Mutating a nanobody against ribosomal protein uS17

The site on small ribosomal subunit protein uS17 from Anaeromyxobacter sp. posed a mixed chemical problem. Small hydrophobic side chains lay among lysines, amides and exposed backbone, so a binder had to cover nonpolar surface while satisfying the polar groups around it.

Target sequence: MERGNRKSRIGVVVSNKMAKTVVVKVERRVADPKYGKIVKRAEKYKAHDENNACQIGDKVRIVETRPMSKDKRWRIAETLEKAEV

Starting nanobody, numbered sequentially rather than by an antibody scheme: QVQLVESGGGLVQAGGSLRLSCTASGRTSNILQFAWFRQAPGKERDRVSAINVESGRPWYHDSVKGRFTISRDNAKNTVYLQMNSLKPEDTAVYYCAAFSSSSADPFGITAYWGQGTQVTVSS

Modelled complex:
């Protein structure tokens, strides 16, 4: 685990088709640097799900980890909400 | 925009088997995942099994692993839950769910639910 600079994000699982890997969409609010308006940005993160436990629709927290592949530098830290009704 | 109809529930003795079916209609092309949930009286609704539409990879809750099998027939937009070695603890209303991408919210997932089918396992 990184020392002193662990990053964390909260998002929703939008893909779990690959073994031990989920794609998490994280929505952020950022200021447009040219106009100063707040806009919504969304990014997709690949995260390691060791137990294949995450399902599409789950709200999860992911944490930064050492790279496990070119695209996978995050892992599931916890499931915050199961997919809602 | 997606309608789900479950069938196959009923009364069965412990050790017996049932097969649940769930047929999806409407805008089914955006469905990413089917799942079965169950809810016993006075308890929270729990996810029992799920299947990824693209990969076909199943998931099972530990309490049913080895006894239940989820499968899907792409041509019929139907998902099945084969339930073997049933126990009284499996008694619940079983709900089919579909999780689809949303064209109105490109980052959103929409869940659709059936009305549920009762499964009762007597000892």
């Amino acid at each position: 685990m990184e020392r002193g600079n662990r990053k964390s994000r909260i998002g929703v699982v939008v893909s779990n088709k690959m073994a031990k890997t989920v794609v998490v969409k994280v929505e952020r609010r950022v200021a447009d640097p040219k106009y100063g308006k707040i806009v919504k940005r969304a990014e997709k993160y690949k995260a390691h799900d060791e137990n294949n436990a995450c399902q599409i629709g789950d709200k999860v927290r992911i944490v930064e980890t050492r790279p496990m592949s070119k695209d996978k530098r995050w892992r599931i830290a916890e499931t915050l909400e199961k997919a809602e009704v | 925009q997606v309608q789900l109809v479950e069938s196959g529930g009923g009364l069965v003795q412990a050790g017996g088997s049932l097969r649940l079916s769930c047929t999806a209609s409407g805008r089914t092309s955006n469905i990413l995942q089917f799942a079965w949930f169950r809810q016993a009286p006075g308890k929270e609704r729990d996810r029992v099994s799920a299947i990824n539409v693209e990969s076909g990879r199943p998931w099972y809750h530990d309490s049913v692993k080895g006894r239940f099998t989820i499968s899907r027939d792409n041509a019929k937009n139907t998902v099945y839950l084969q339930m073997n070695s049933l126990k009284p603890e499996d008694t619940a209303v079983y709900y089919c769910a579909a999780f689809s991408s949303s064209s109105a919210d490109p980052f959103g997932i929409t869940a659709y639910w059936g009305q549920g089918t009762q499964v009762t396992v007597s000892s």

All structures and outcomes here were computed, with each effect inferred by comparing predicted interfaces, and nothing was measured. Every step began from the best design so far, and mutations always refer to the binder.

Step 1. N52Q/F107D changed a CDR2 asparagine that hydrogen-bonded to target N16 and touched K17, and a CDR3 phenylalanine that lay against target K25. In short, the prediction was weaker binding, and the pair was dropped. The binder could not be placed reliably. The longer amide may have overshot N16, or aspartate may have been a poor substitute for the ring.

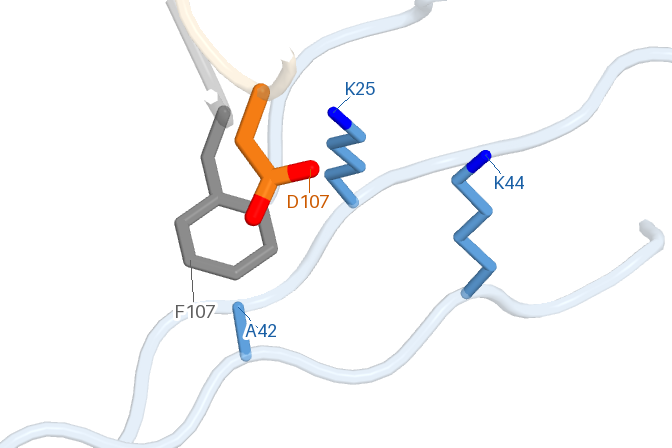
F107D near target K25, A42 and K44, overlaid on the earlier pose, with the old side chain gray, the new one orange and target residues blue. In every panel, a dashed line is a polar contact in that particular model; the text goes by what most predictions agree on, which may be fewer bonds.

Step 2. F107Y added a hydroxyl to the ring beside target K25. This binder was predicted to bind more strongly and became the best design so far. Y107 lay against target K25 and K44 and made a backbone hydrogen bond to K25, while binder F99 gained contact with target I56. The loop may have settled more closely, since aromatic rings sit well along lysine's methylene groups.

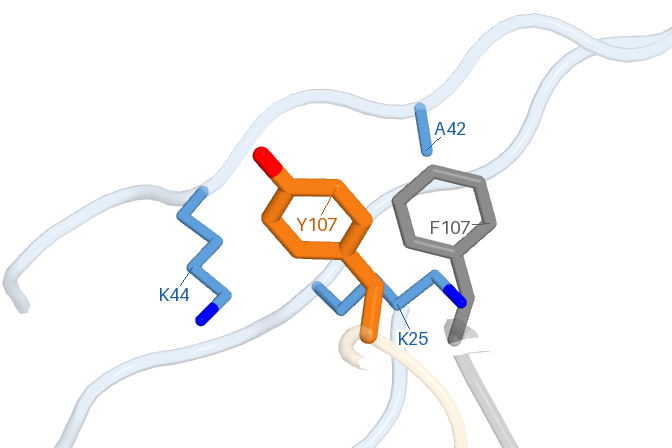
F107Y with target K25, A42 and K44.

Step 3. A111K lengthened a CDR3 residue that only grazed target V85. The mutation was neutral for predicted binding and was not kept. The lysine touched target E84 and hydrogen-bonded to its backbone, but binder D46 lost a salt bridge to target K82. The gain and loss may have cancelled.

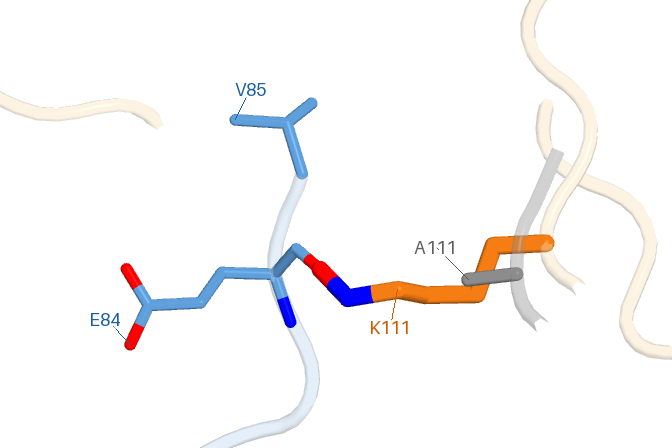
A111K with target E84 and V85.

Step 4. S55I/I109T altered a CDR2 serine that was by then only brushing target K17, and a CDR3 isoleucine resting on target V14 and I56. The variant fell far below the best design so far in the prediction and was discarded. No dependable complex emerged. Threonine probably covered the hydrophobic patch poorly, though the added bulk at 55 could also have been responsible.

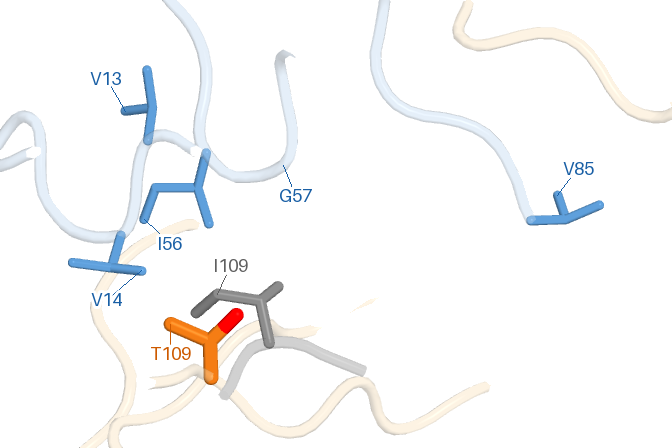
I109T with target V14, I56 and G57.

Step 5. R57K replaced a CDR2 arginine that hydrogen-bonded to the backbone of target N16 and K17 and touched A19. It was classed as sharply reducing predicted affinity, so arginine stayed. The binder's placement became uncertain. Because the charge was preserved, the reach and hydrogen-bonding geometry of the guanidinium group were probably what mattered.

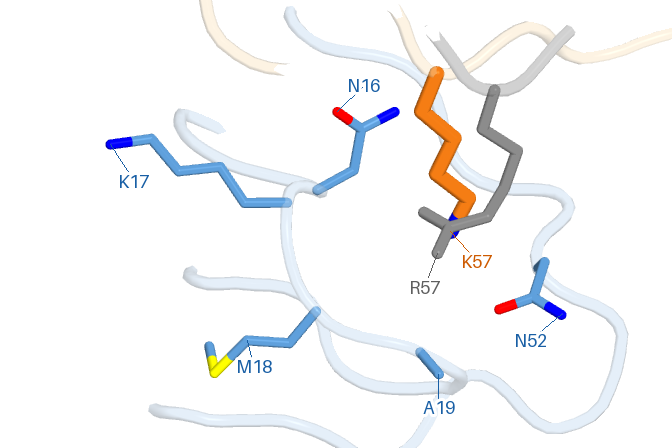
R57K with target N16, K17 and A19.

Step 6. L32T/F99R changed a CDR1 leucine on target I56 and a CDR3 phenylalanine on target I56, G57 and A83. The expected effect was much weaker binding, and neither was retained. There was no trustworthy arrangement to inspect. Both mutations brought polar groups to a nonpolar surface, a plausible cause, but their shares could not be separated.

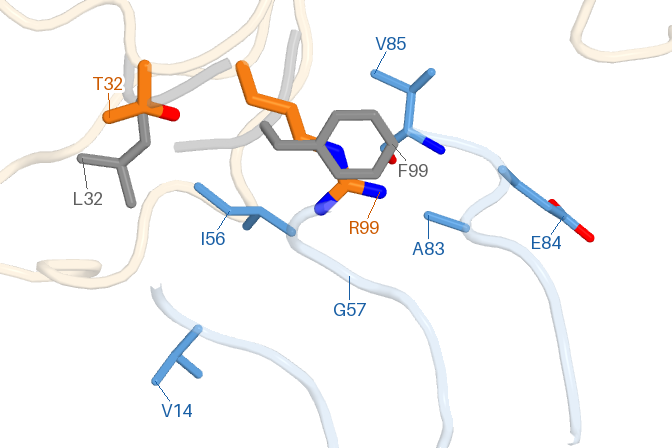
L32T/F99R with target I56, G57 and A83.

Step 7. A50N enlarged a CDR2 alanine that sat against target Q55. The verdict was a large drop in predicted binding, and alanine remained. The variant found no well-defined position on the target. I suspect there was too little room beside Q55 for an amide.

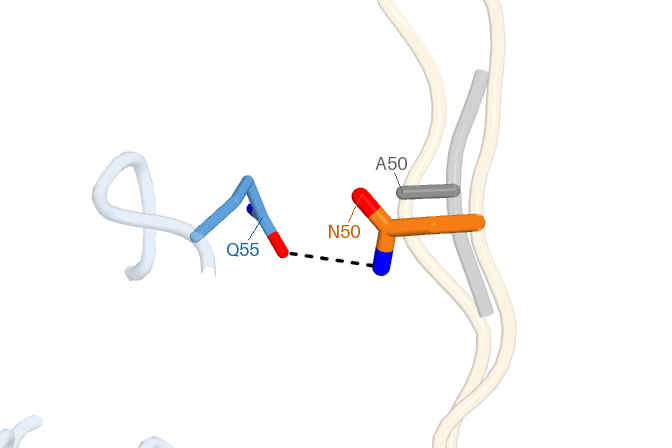
A50N with target Q55.

Step 8. S55T added a methyl group to the serine at the edge of target K17. The modelled binder bound more strongly, and the mutation was carried forward. T55 made firmer contact with K17, while binder N52 lost its own. Threonine may have offered a better surface for the lysine's aliphatic stem while keeping a hydroxyl.

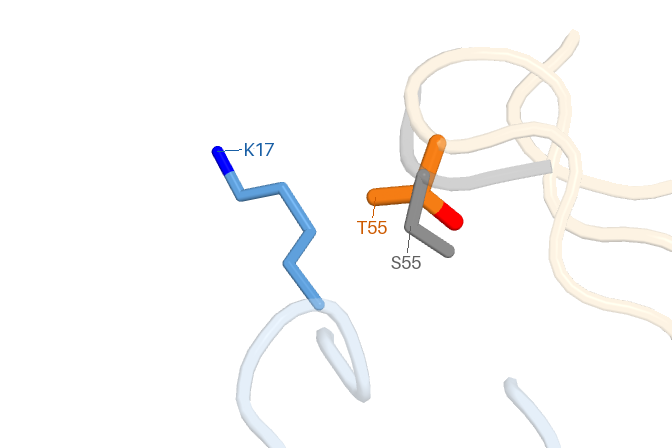
S55T with target K17.

Step 9. Y107F removed the hydroxyl from the ring lying on target K25. Computed binding was essentially unchanged, so tyrosine stayed. F107 touched target K25 and A42 and made a backbone hydrogen bond to K25. The ring therefore seemed more important than the hydroxyl, and the benefit seen in step 2 may have depended on the surrounding sequence.

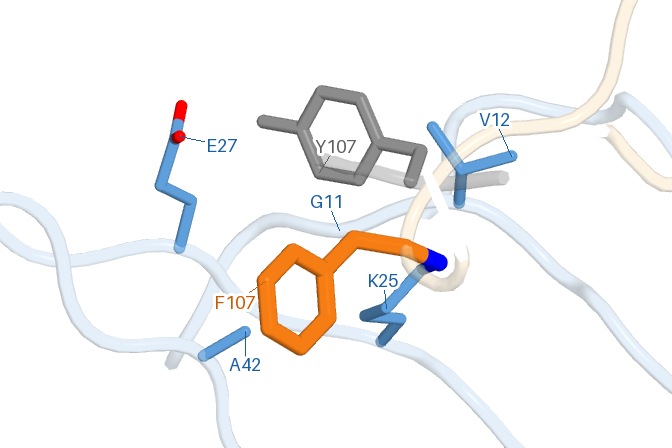
Y107F with target V12, K25 and A42.

Step 10. Q33M replaced a CDR1 glutamine that leaned on target I56 and hydrogen-bonded to its backbone. This variant performed far worse in the prediction and was set aside. Its binding mode was unresolved. Methionine is similar in size but has no amide, so it probably left that backbone group without a partner.

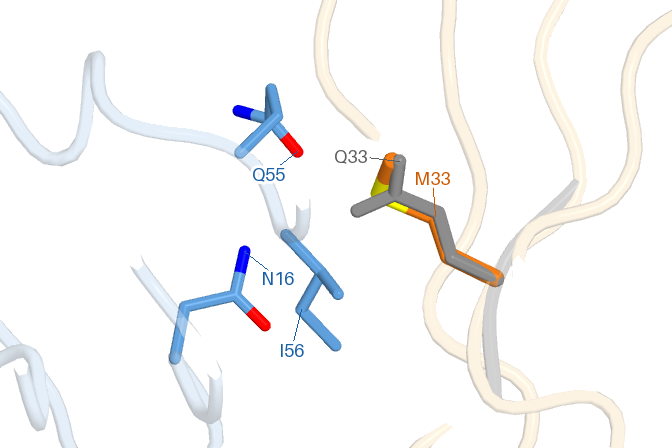
Q33M near target N16, Q55 and I56, overlaid on the earlier pose.

Step 11. Y107R exchanged the ring on target K25 for a positive side chain. The mutation lowered predicted affinity and was rejected. R107 touched target V12 instead and came close to target K59. Repulsion between like charges, together with the lost ring contact, was the likely cost.

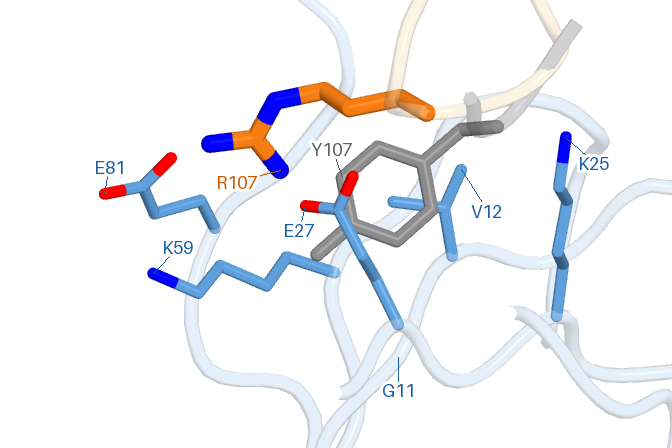
Y107R with target V12, K25 and K59.

Step 12. G108N gave a side chain to a CDR3 glycine that skimmed target K25. Binding was expected to strengthen, and this became the best design so far. N108 still made only glancing contact with K25, while binder W59 gained contact with target A53. The local contacts did not explain the improvement, though a change in loop shape was possible.

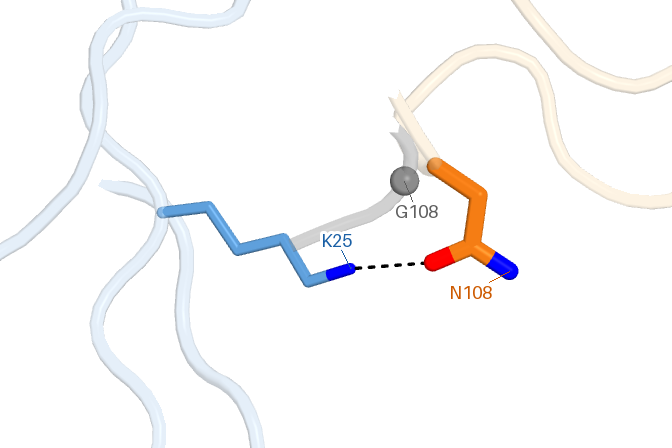
G108N with target K25.

Step 13. P58T/F99W changed a CDR2 proline with no persistent target contact and the phenylalanine covering target I56, G57, A83 and V85. Predicted binding improved, and both were kept. W99 lay on I56 and A83 and hydrogen-bonded to the V85 backbone, while binder A111 lost contact with V85. T58 still had no stable partner. The new bond was a plausible explanation, but removing the proline could also have helped.

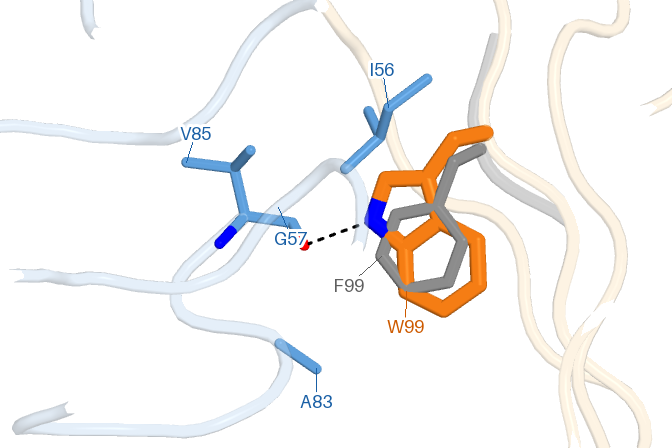
F99W with target I56, G57, A83 and V85.

Step 14. A111D put a carboxylate on the residue grazing target V85. This binder was predicted to bind far more weakly and was dropped. It could not be docked with any certainty. Since lysine had been tolerated here, negative charge near target E84 and the end of the chain was a likely problem.

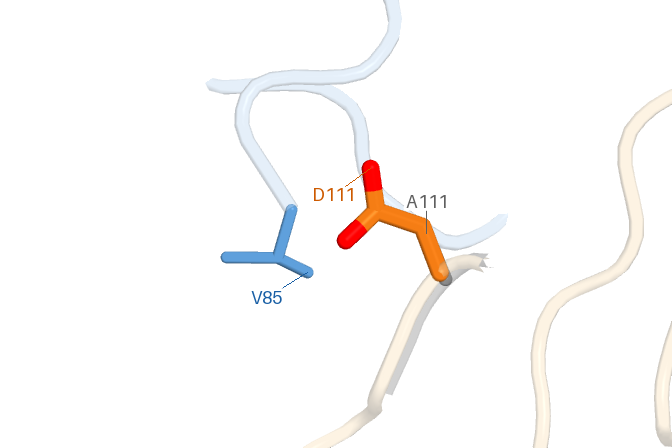
A111D near target V85, overlaid on the earlier pose.

Step 15. R57K/W99F changed the arginine bonded to the target N16 backbone, and the tryptophan that covered target I56 and A83 and bonded to the V85 backbone. The pair was a loss for predicted binding and was not adopted. K57 only brushed target N16, M18 and N52. F99 touched I56, G57, A83 and V85, and binder A111 regained V85, but both backbone hydrogen bonds were gone. Given step 5, R57K alone might have accounted for the loss.

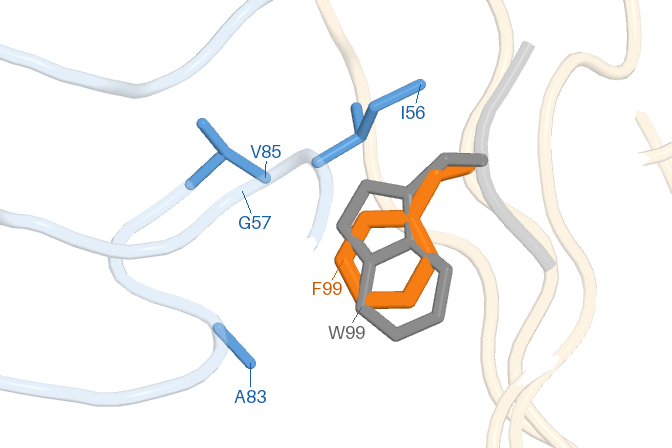
W99F with target I56, G57, A83 and V85.

Step 16. W99L/A111P altered the same tryptophan and the alanine beside target V85. The modelled variant did far worse than the best design so far and was discarded. L99 touched target I56 and V85 but lost A83 and the hydrogen bond, and P111 made no lasting contact. Binder D46, A50 and W59 also lost their contacts with target K82, Q55 and A53, respectively. The smaller side chain, the proline or both may have shifted the whole binder.

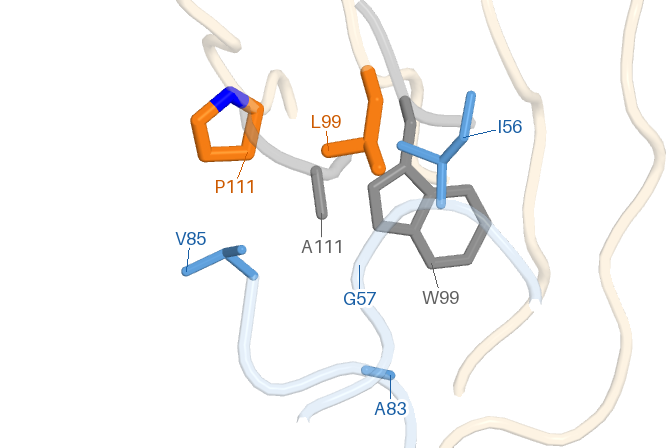
W99L/A111P with target I56, G57, A83 and V85.

Step 17. Q33V shortened the glutamine that touched target Q55 and I56 and bonded to the I56 backbone. Predicted affinity fell steeply, so glutamine stayed. No credible bound arrangement was found. Both methionine and valine had now fared badly, pointing to a need for the amide.

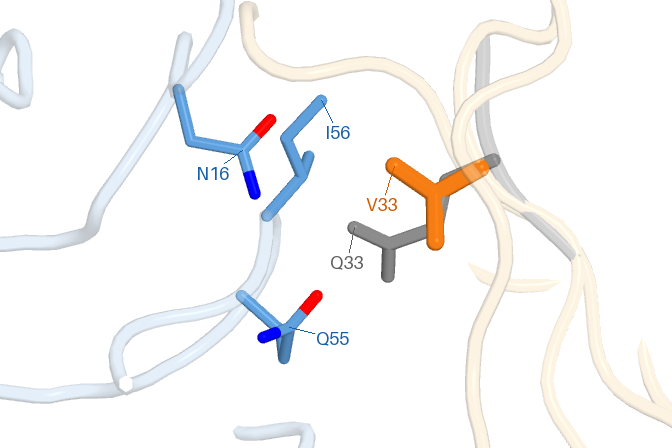
Q33V near target N16, Q55 and I56, overlaid on the earlier pose.

The best design overall came from step 13 and carried S55T/P58T/F99W/F107Y/G108N. It was predicted to bind far better than the starting nanobody, with a confidently modelled interface.

Final sequence: QVQLVESGGGLVQAGGSLRLSCTASGRTSNILQFAWFRQAPGKERDRVSAINVETGRTWYHDSVKGRFTISRDNAKNTVYLQMNSLKPEDTAVYYCAAWSSSSADPYNITAYWGQGTQVTVSS

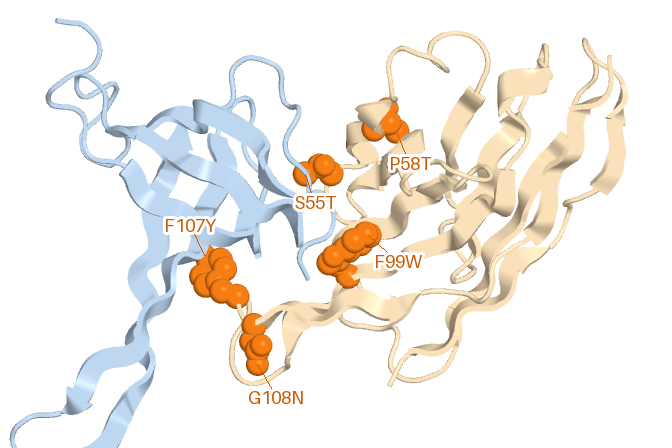
The final complex, with the target pale blue, the binder pale orange and side chains that differ from the start as orange spheres.

The predictions favored a hydrophobic center held by well-placed hydrogen bonds. Binder L32, W99 and I109 covered target I56 and the neighboring V14 or A83, although those positions were only mutated in pairs. The clearest polar requirements were glutamine at 33 for the target I56 backbone and arginine at 57 for the target N16 backbone. Position 107 favored an aromatic ring near target K25, position 50 a small side chain against Q55, and position 55 threonine beside K17. Asparagine at 108 helped for unclear reasons. Salt bridges from binder D46, R47 and E54 to target K82, D58 and K17, respectively, completed the interface but were never tested directly.

The changes to avoid, on these predictions, were nonpolar replacements at 33, lysine at 57, added bulk at 50, charge at 107, negative charge at 111 and, more tentatively, polar side chains over target I56 in place of the hydrophobic ones.